The starting design is an antibody Fv, made of heavy (HC) and light (LC) variable domains, directed at a bacterial Rrf2 family transcriptional regulator. All structures and binding outcomes here come from computation, and none has been measured.

Target: MFRLSKQADYAIQLLHRLSSLDKNKALSLRTFSDESNISFLFLQRIARELKQAKMIESKQGVQGGYFLIKKYADISLMDVIKAIDKPVFAPCVIDEKTCKLIHTCTTKAGIERVQKKMIALLKATPIAGLTS

Starting design: VH: DVQLQESGPSLVKPSQTLSLTCSVTGDSVTRNEWSWIRKFPGNRLEYMGYVNRKGKTEYNPSLKSRISITRDTSKNQYYLDLNSVTTEDTATYYCANAYLDYWGQGTLVTVSA VL: DIVLTQSPATLSVTPGNSVSLSCRASQSVGKRLHWYQQKSHESPRLLIKYAYVLDSGIPSRFRGRGRGTRFRLSINSVETEDFGMYFCQQDNKLPETFGGGTKLEIK

Numbering is sequential along each chain. Binder residues carry HC or LC, and unprefixed residues belong to the target.

The Fv sits across a target loop and nearby strands. In that loop, Lys23 rests against HC Tyr50 and forms a salt bridge with LC Glu96. LC Arg32 and LC Tyr50 cover Phe67, LC Lys31 and LC Tyr52 engage Glu57, and HC Asp101 pairs with Lys71.

What happens with HC Arg53 to Trp, HC Asp101 to Leu, LC Arg32 to Lys and LC Asp91 to Asn? HC Arg53 hydrogen-bonds to the Ser19 backbone, HC Asp101 bridges to Lys71, LC Arg32 lies against Asn24 and Phe67, and LC Asp91 grazes Lys23 and Asn24.

Prediction: The candidate ranks far worse and cannot be placed reliably. Removing acids near lysines may contribute, but no edit is isolated.

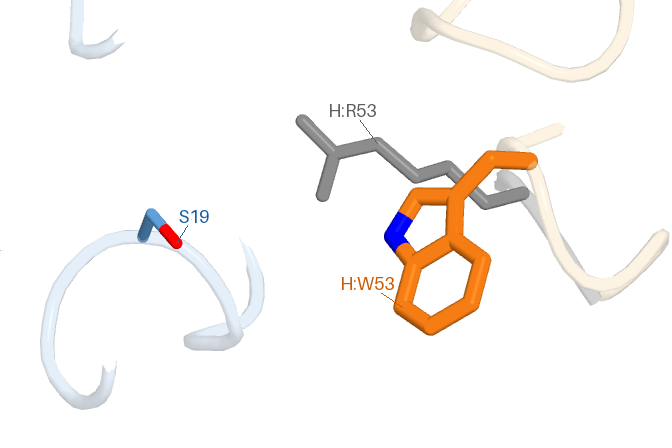
HC Arg53 to Trp near Ser19, overlaid on the earlier pose, with the old side chain gray, the new one orange and the target blue. Here and below, any dashes link polar atoms that lie close in one sampled model; the text follows the consensus of the predictions, so the two can differ.

How does the starting design respond to LC Lys31 to Pro and LC Leu94 to Asn? The lysine forms a salt bridge with Glu57, and the leucine brushes Asn24.

Prediction: It ranks better, and this candidate becomes the current lead. LC Pro31 still meets Glu57, while LC Asn94 makes no lasting contact. LC Tyr52 gains Ile69 and HC Glu33 bonds to the Lys23 backbone, though HC Tyr50 loosens from Lys23. The salt bridge appears dispensable, and proline may help by stiffening its loop.

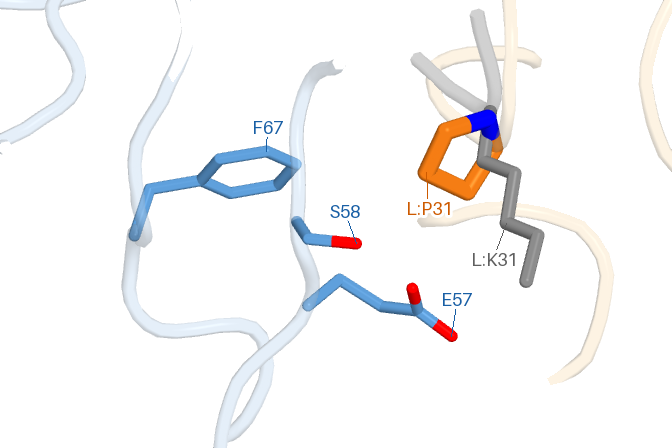
LC Lys31 to Pro, with Glu57, Ser58 and Phe67.

What about HC Asn52 to Arg, at a CDR-H2 position that just reaches Asp22?

Prediction: Predicted affinity is about the same, so the current lead stays. The arginine bridges to Asp22 but also approaches the positive Lys25, and HC Glu33 loses its backbone bond. These effects may cancel.

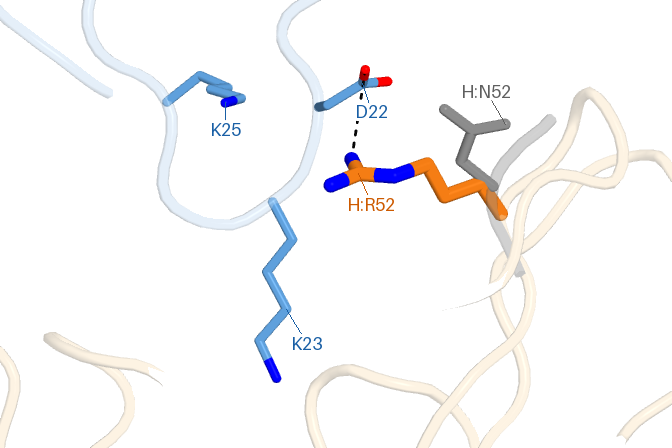
HC Asn52 to Arg, with Asp22, Lys23 and Lys25.

How do HC Tyr50 to Glu, HC Tyr99 to His, LC Pro31 to Asn and LC Arg32 to Ser fare together? HC Tyr50 skims Lys23, HC Tyr99 presses against it, and LC Pro31 meets Glu57. LC Arg32 hydrogen-bonds to Asn24 and covers Phe67.

Prediction: The candidate is far inferior by the score, with no dependable binding geometry. Smaller side chains plausibly leave both Lys23 and Phe67 poorly covered.

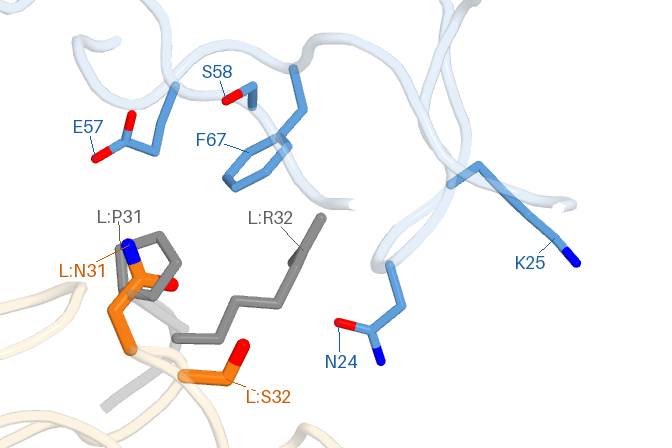
LC Pro31 to Asn and LC Arg32 to Ser, with Asn24, Glu57 and Phe67.

What follows from LC Lys49 to Arg, LC Tyr50 to Leu, LC Tyr52 to Asp and LC Asp91 to Tyr? LC Lys49, in the framework, grazes Ile69 and Lys71. LC Tyr50 covers Phe67 and Ile69, LC Tyr52 contacts Lys54 and Ile69 and bonds to Glu57, and LC Asp91 adjoins Lys23.

Prediction: The effect is strongly negative, and the modelled placement is uncertain. Likely liabilities include losing aromatic surface over a hydrophobic patch and putting an acid beside Glu57.

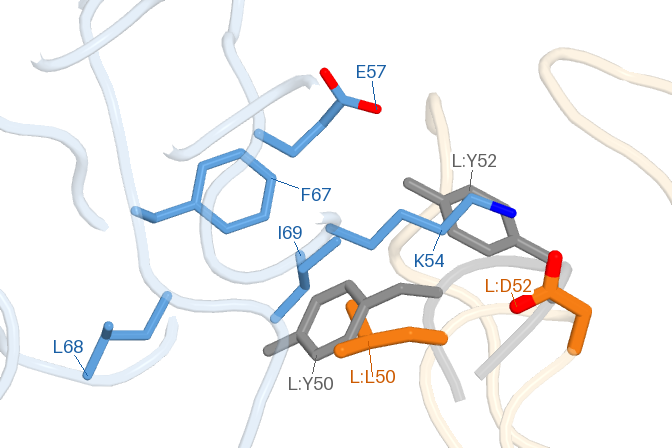
LC Tyr50 to Leu and LC Tyr52 to Asp, with Glu57, Phe67 and Ile69.

Does LC Asn92 to Asp matter, where the CDR-L3 amide lightly touches Lys59?

Prediction: Predicted affinity is higher, and the edit joins the current lead. Aspartate has nearly the same shape as asparagine but adds a negative charge, forming a salt bridge with Lys59. That probably explains the gain, which comes despite HC Glu33 losing its bond to Lys23.

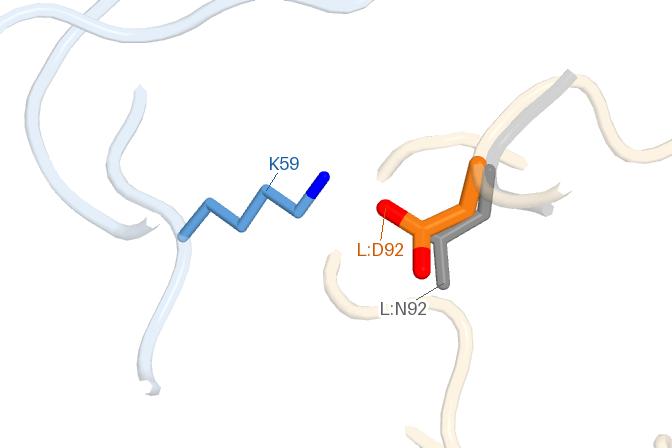
LC Asn92 to Asp, with Lys59.

What is the effect of HC Lys56 to Glu, HC Leu100 to Met, LC Arg32 to Ser and LC Glu96 to Gln? Neither HC residue holds the target. LC Arg32 engages Asn24 and Phe67, and LC Glu96 pairs with Lys23.

Prediction: This candidate ranks worse. LC Ser32 hardly reaches Phe67, LC Gln96 only brushes Asn24, and the bridges to Lys23 and Lys59 disappear. HC Glu56 brings negative charge near Asp22, while HC Met100 stays uninvolved. New contacts from HC Glu33 and HC Asn52 to the target loop apparently cannot compensate.

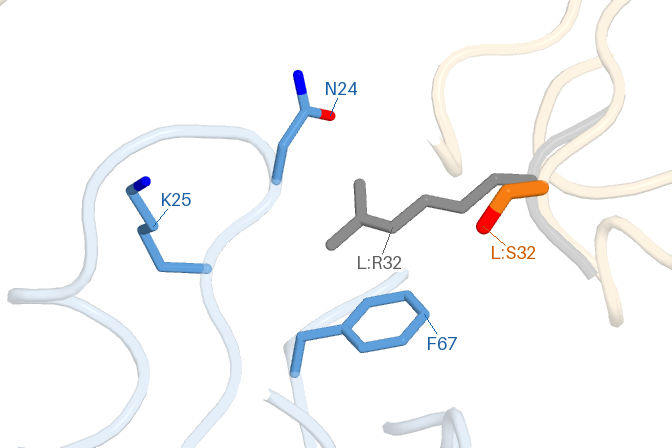
LC Arg32 to Ser, with Asn24, Lys25 and Phe67.

Where do HC Tyr99 to Asn, LC Tyr50 to Trp, LC Asp92 to Pro and LC Glu96 to Gln leave the design? The tyrosines lie against Lys23 and the Phe67/Ile69 patch respectively, and the acids bridge to Lys59 and Lys23.

Prediction: Expected affinity is much lower, and no trustworthy complex emerges. Removing charge partners for both lysines could account for this, so tryptophan's own effect remains unknown.

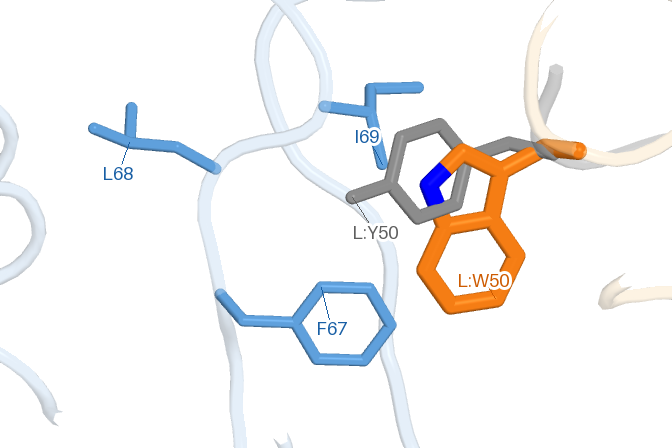
LC Tyr50 to Trp, with Phe67, Leu68 and Ile69.

What does HC Arg53 to Lys do, now that the arginine has no persistent target contact?

Prediction: The ranking is essentially unchanged, and the current lead is kept. Lysine preserves the charge and also stays clear of the target, which fits a neutral result.

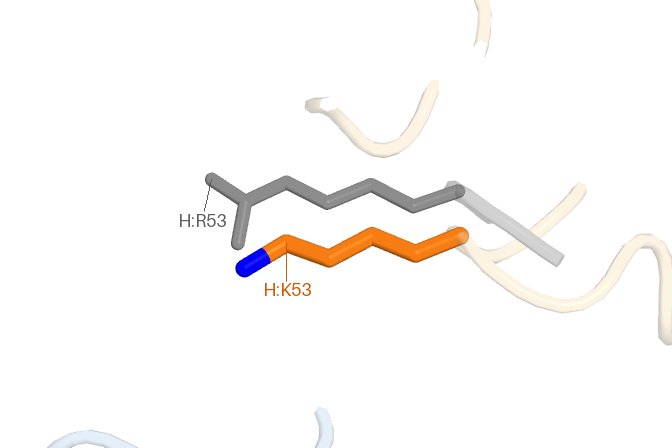
HC Arg53 to Lys, with no target residue close enough to draw.

What if HC Arg53 to Lys comes with HC Tyr102 to Trp, LC Gly30 to Asp and LC Glu96 to Asp? HC Arg53 and LC Gly30 have no settled partners, HC Tyr102 grazes Lys71, and LC Glu96 bridges to Lys23.

Prediction: The candidate is superior by the score, and all four edits carry forward. HC Trp102 lies against Lys71, LC Asp30 just reaches Lys59, and the shorter LC Asp96 keeps its bridge. HC Tyr50 regains Lys23 and LC Arg32 bonds to the Lys25 backbone, although HC Ala98 loses a bond to Lys23. HC Lys53 remains out of contact and was neutral alone, so the other three edits probably supply the gain, perhaps by fitting the target's lysines better.

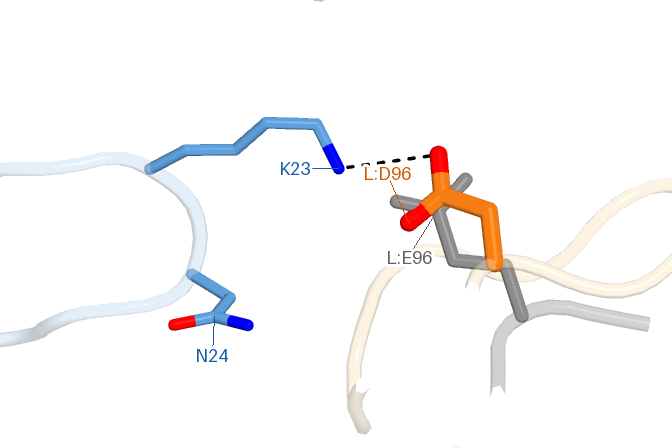
LC Glu96 to Asp, with Lys23 and Asn24.

How does the current lead take HC Tyr50 to Ala, LC Tyr50 to Arg, LC Val53 to Leu and LC Asp96 to Glu? HC Tyr50 and LC Asp96 hold Lys23, LC Tyr50 covers Phe67 and Ile69, and LC Val53 skims Ile69.

Prediction: It ranks much worse, with its position on the target unresolved. Earlier leads tolerated LC Glu96, so suspicion falls mainly on the lost aromatic rings.

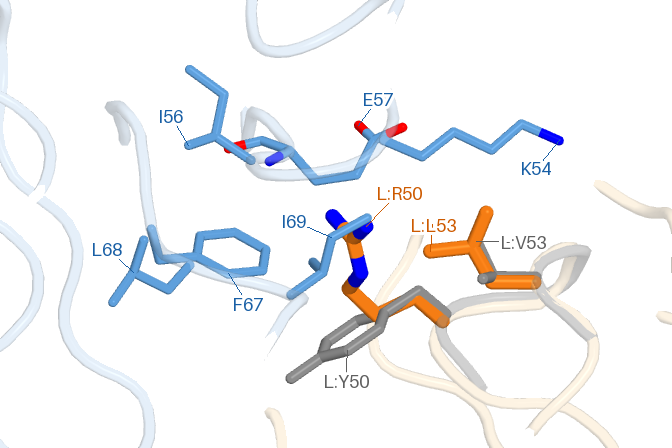
LC Tyr50 to Arg and LC Val53 to Leu, overlaid on the earlier pose with Glu57, Phe67 and Ile69.

What comes of LC Asp30 to Trp, LC Arg32 to Leu, LC Tyr52 to Asn and LC Asp96 to Thr? In that order, the old residues brush Lys59, span Asn24, Lys25 and Phe67, bond to Glu57, and bridge to Lys23.

Prediction: The effect is sharply negative, and the modelled complex is unreliable. Leucine's side chain cannot hydrogen-bond and threonine cannot form a salt bridge, so the grip on the target loop may be lost.

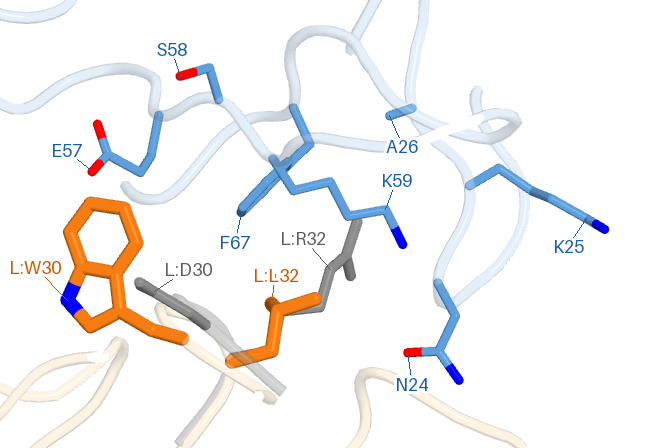
LC Arg32 to Leu and LC Asp30 to Trp, with Asn24, Lys25, Lys59 and Phe67.

How does LC Arg32 to Asp fare alone? The arginine rests against Asn24 and Phe67 and bonds to the Lys25 backbone.

Prediction: Predicted affinity is far lower. Aspartate gains a salt bridge with Lys59 but gives up the arginine's contacts, and those around Lys23 rearrange. Arginine's reach and hydrogen-bond donors seem worth much more than the new charge pair, consistent with the poorer candidates carrying Lys, Ser or Leu here.

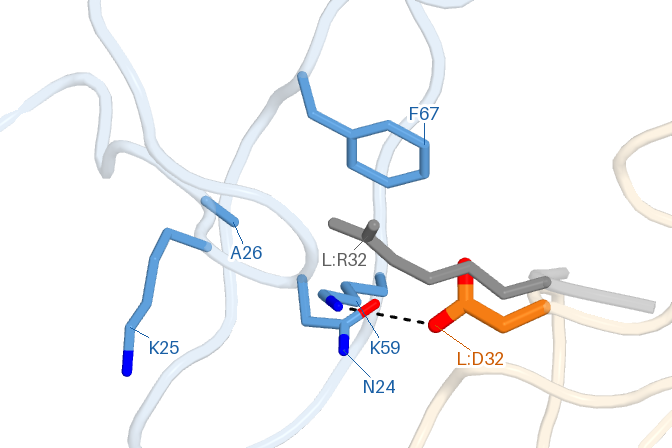
LC Arg32 to Asp, with Asn24, Lys25, Lys59 and Phe67.

What results from HC Val29 to Ile, LC Pro31 to Tyr, LC Asp55 to Glu and LC Asp91 to Gly? HC Val29 and LC Asp55 make no regular contact, LC Pro31 now leans on Phe67, and LC Asp91 grazes Lys23 and Asn24.

Prediction: The candidate ranks better and becomes the current lead. LC Tyr31 lies against Glu57, while the other edited positions remain as peripheral as before. LC Asp30 settles against Lys59 and bonds to the Gln60 backbone, though LC Arg32 now sits near the positive Lys59. A closer fit of CDR-L1 may explain the gain, but no single edit can be credited.

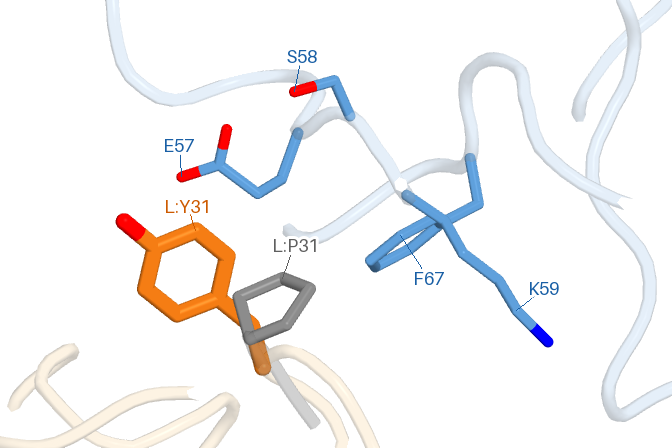
LC Pro31 to Tyr, with Glu57, Ser58, Lys59 and Phe67.

What happens with HC Tyr99 to Trp, LC Tyr31 to Asp, LC Tyr50 to Ser and LC Tyr52 to Arg? HC Tyr99 flanks Lys23, LC Tyr31 and LC Tyr52 engage Glu57, and LC Tyr50 covers Phe67 and Ile69.

Prediction: The candidate is markedly inferior by the score and finds no convincing placement. Exposing the hydrophobic patch and setting an acid beside Glu57 are plausible causes.

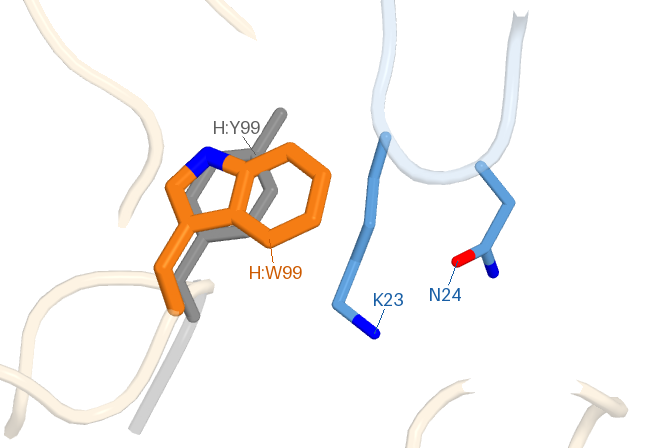
HC Tyr99 to Trp, with Lys23 and Asn24.

The best design overall is the lead that introduced LC Tyr31. It ranks far better than the start, and its interface is predicted with confidence. It carries HC Ile29, Lys53 and Trp102, and LC Asp30, Tyr31, Glu55, Gly91, Asp92, Asn94 and Asp96.

Final design: VH: DVQLQESGPSLVKPSQTLSLTCSVTGDSITRNEWSWIRKFPGNRLEYMGYVNKKGKTEYNPSLKSRISITRDTSKNQYYLDLNSVTTEDTATYYCANAYLDWWGQGTLVTVSA VL: DIVLTQSPATLSVTPGNSVSLSCRASQSVDYRLHWYQQKSHESPRLLIKYAYVLESGIPSRFRGRGRGTRFRLSINSVETEDFGMYFCQQGDKNPDTFGGGTKLEIK

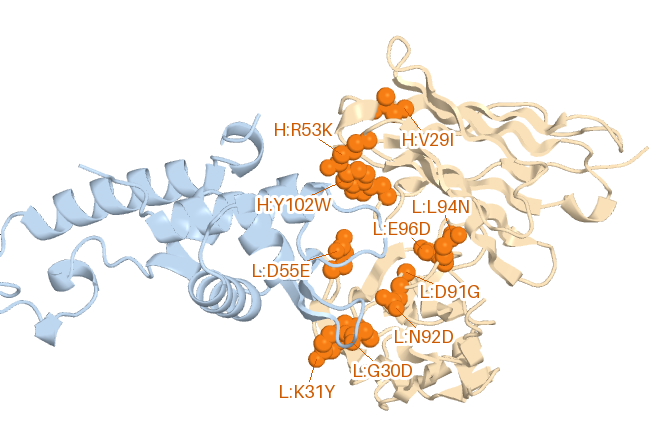
The whole final complex, with the target pale blue, the binder pale orange and side chains that differ from the start as orange spheres.

The predictions favor meeting this target's lysines with acids, often alongside aromatic rings. Lys23 takes an acid at LC 96, with HC Tyr50, HC Ala98 and HC Tyr99 around it. Lys71 takes HC Asp101 and HC Trp102. Lys59 takes LC Asp92, the one gain shown by a single edit, with LC Asp30 nearby.

They also favor arginine at LC 32 to span the target loop and Phe67, tyrosine at LC 50 over Phe67 and Ile69, and tyrosines at LC 31 and LC 52 beside Glu57. The evidence for these tyrosines comes only from combined edits. The changes to avoid are replacing LC Arg32, stripping aromatic cover, neutralizing the acids that bridge to lysines, and adding a salt bridge at the cost of existing packing and hydrogen bonds.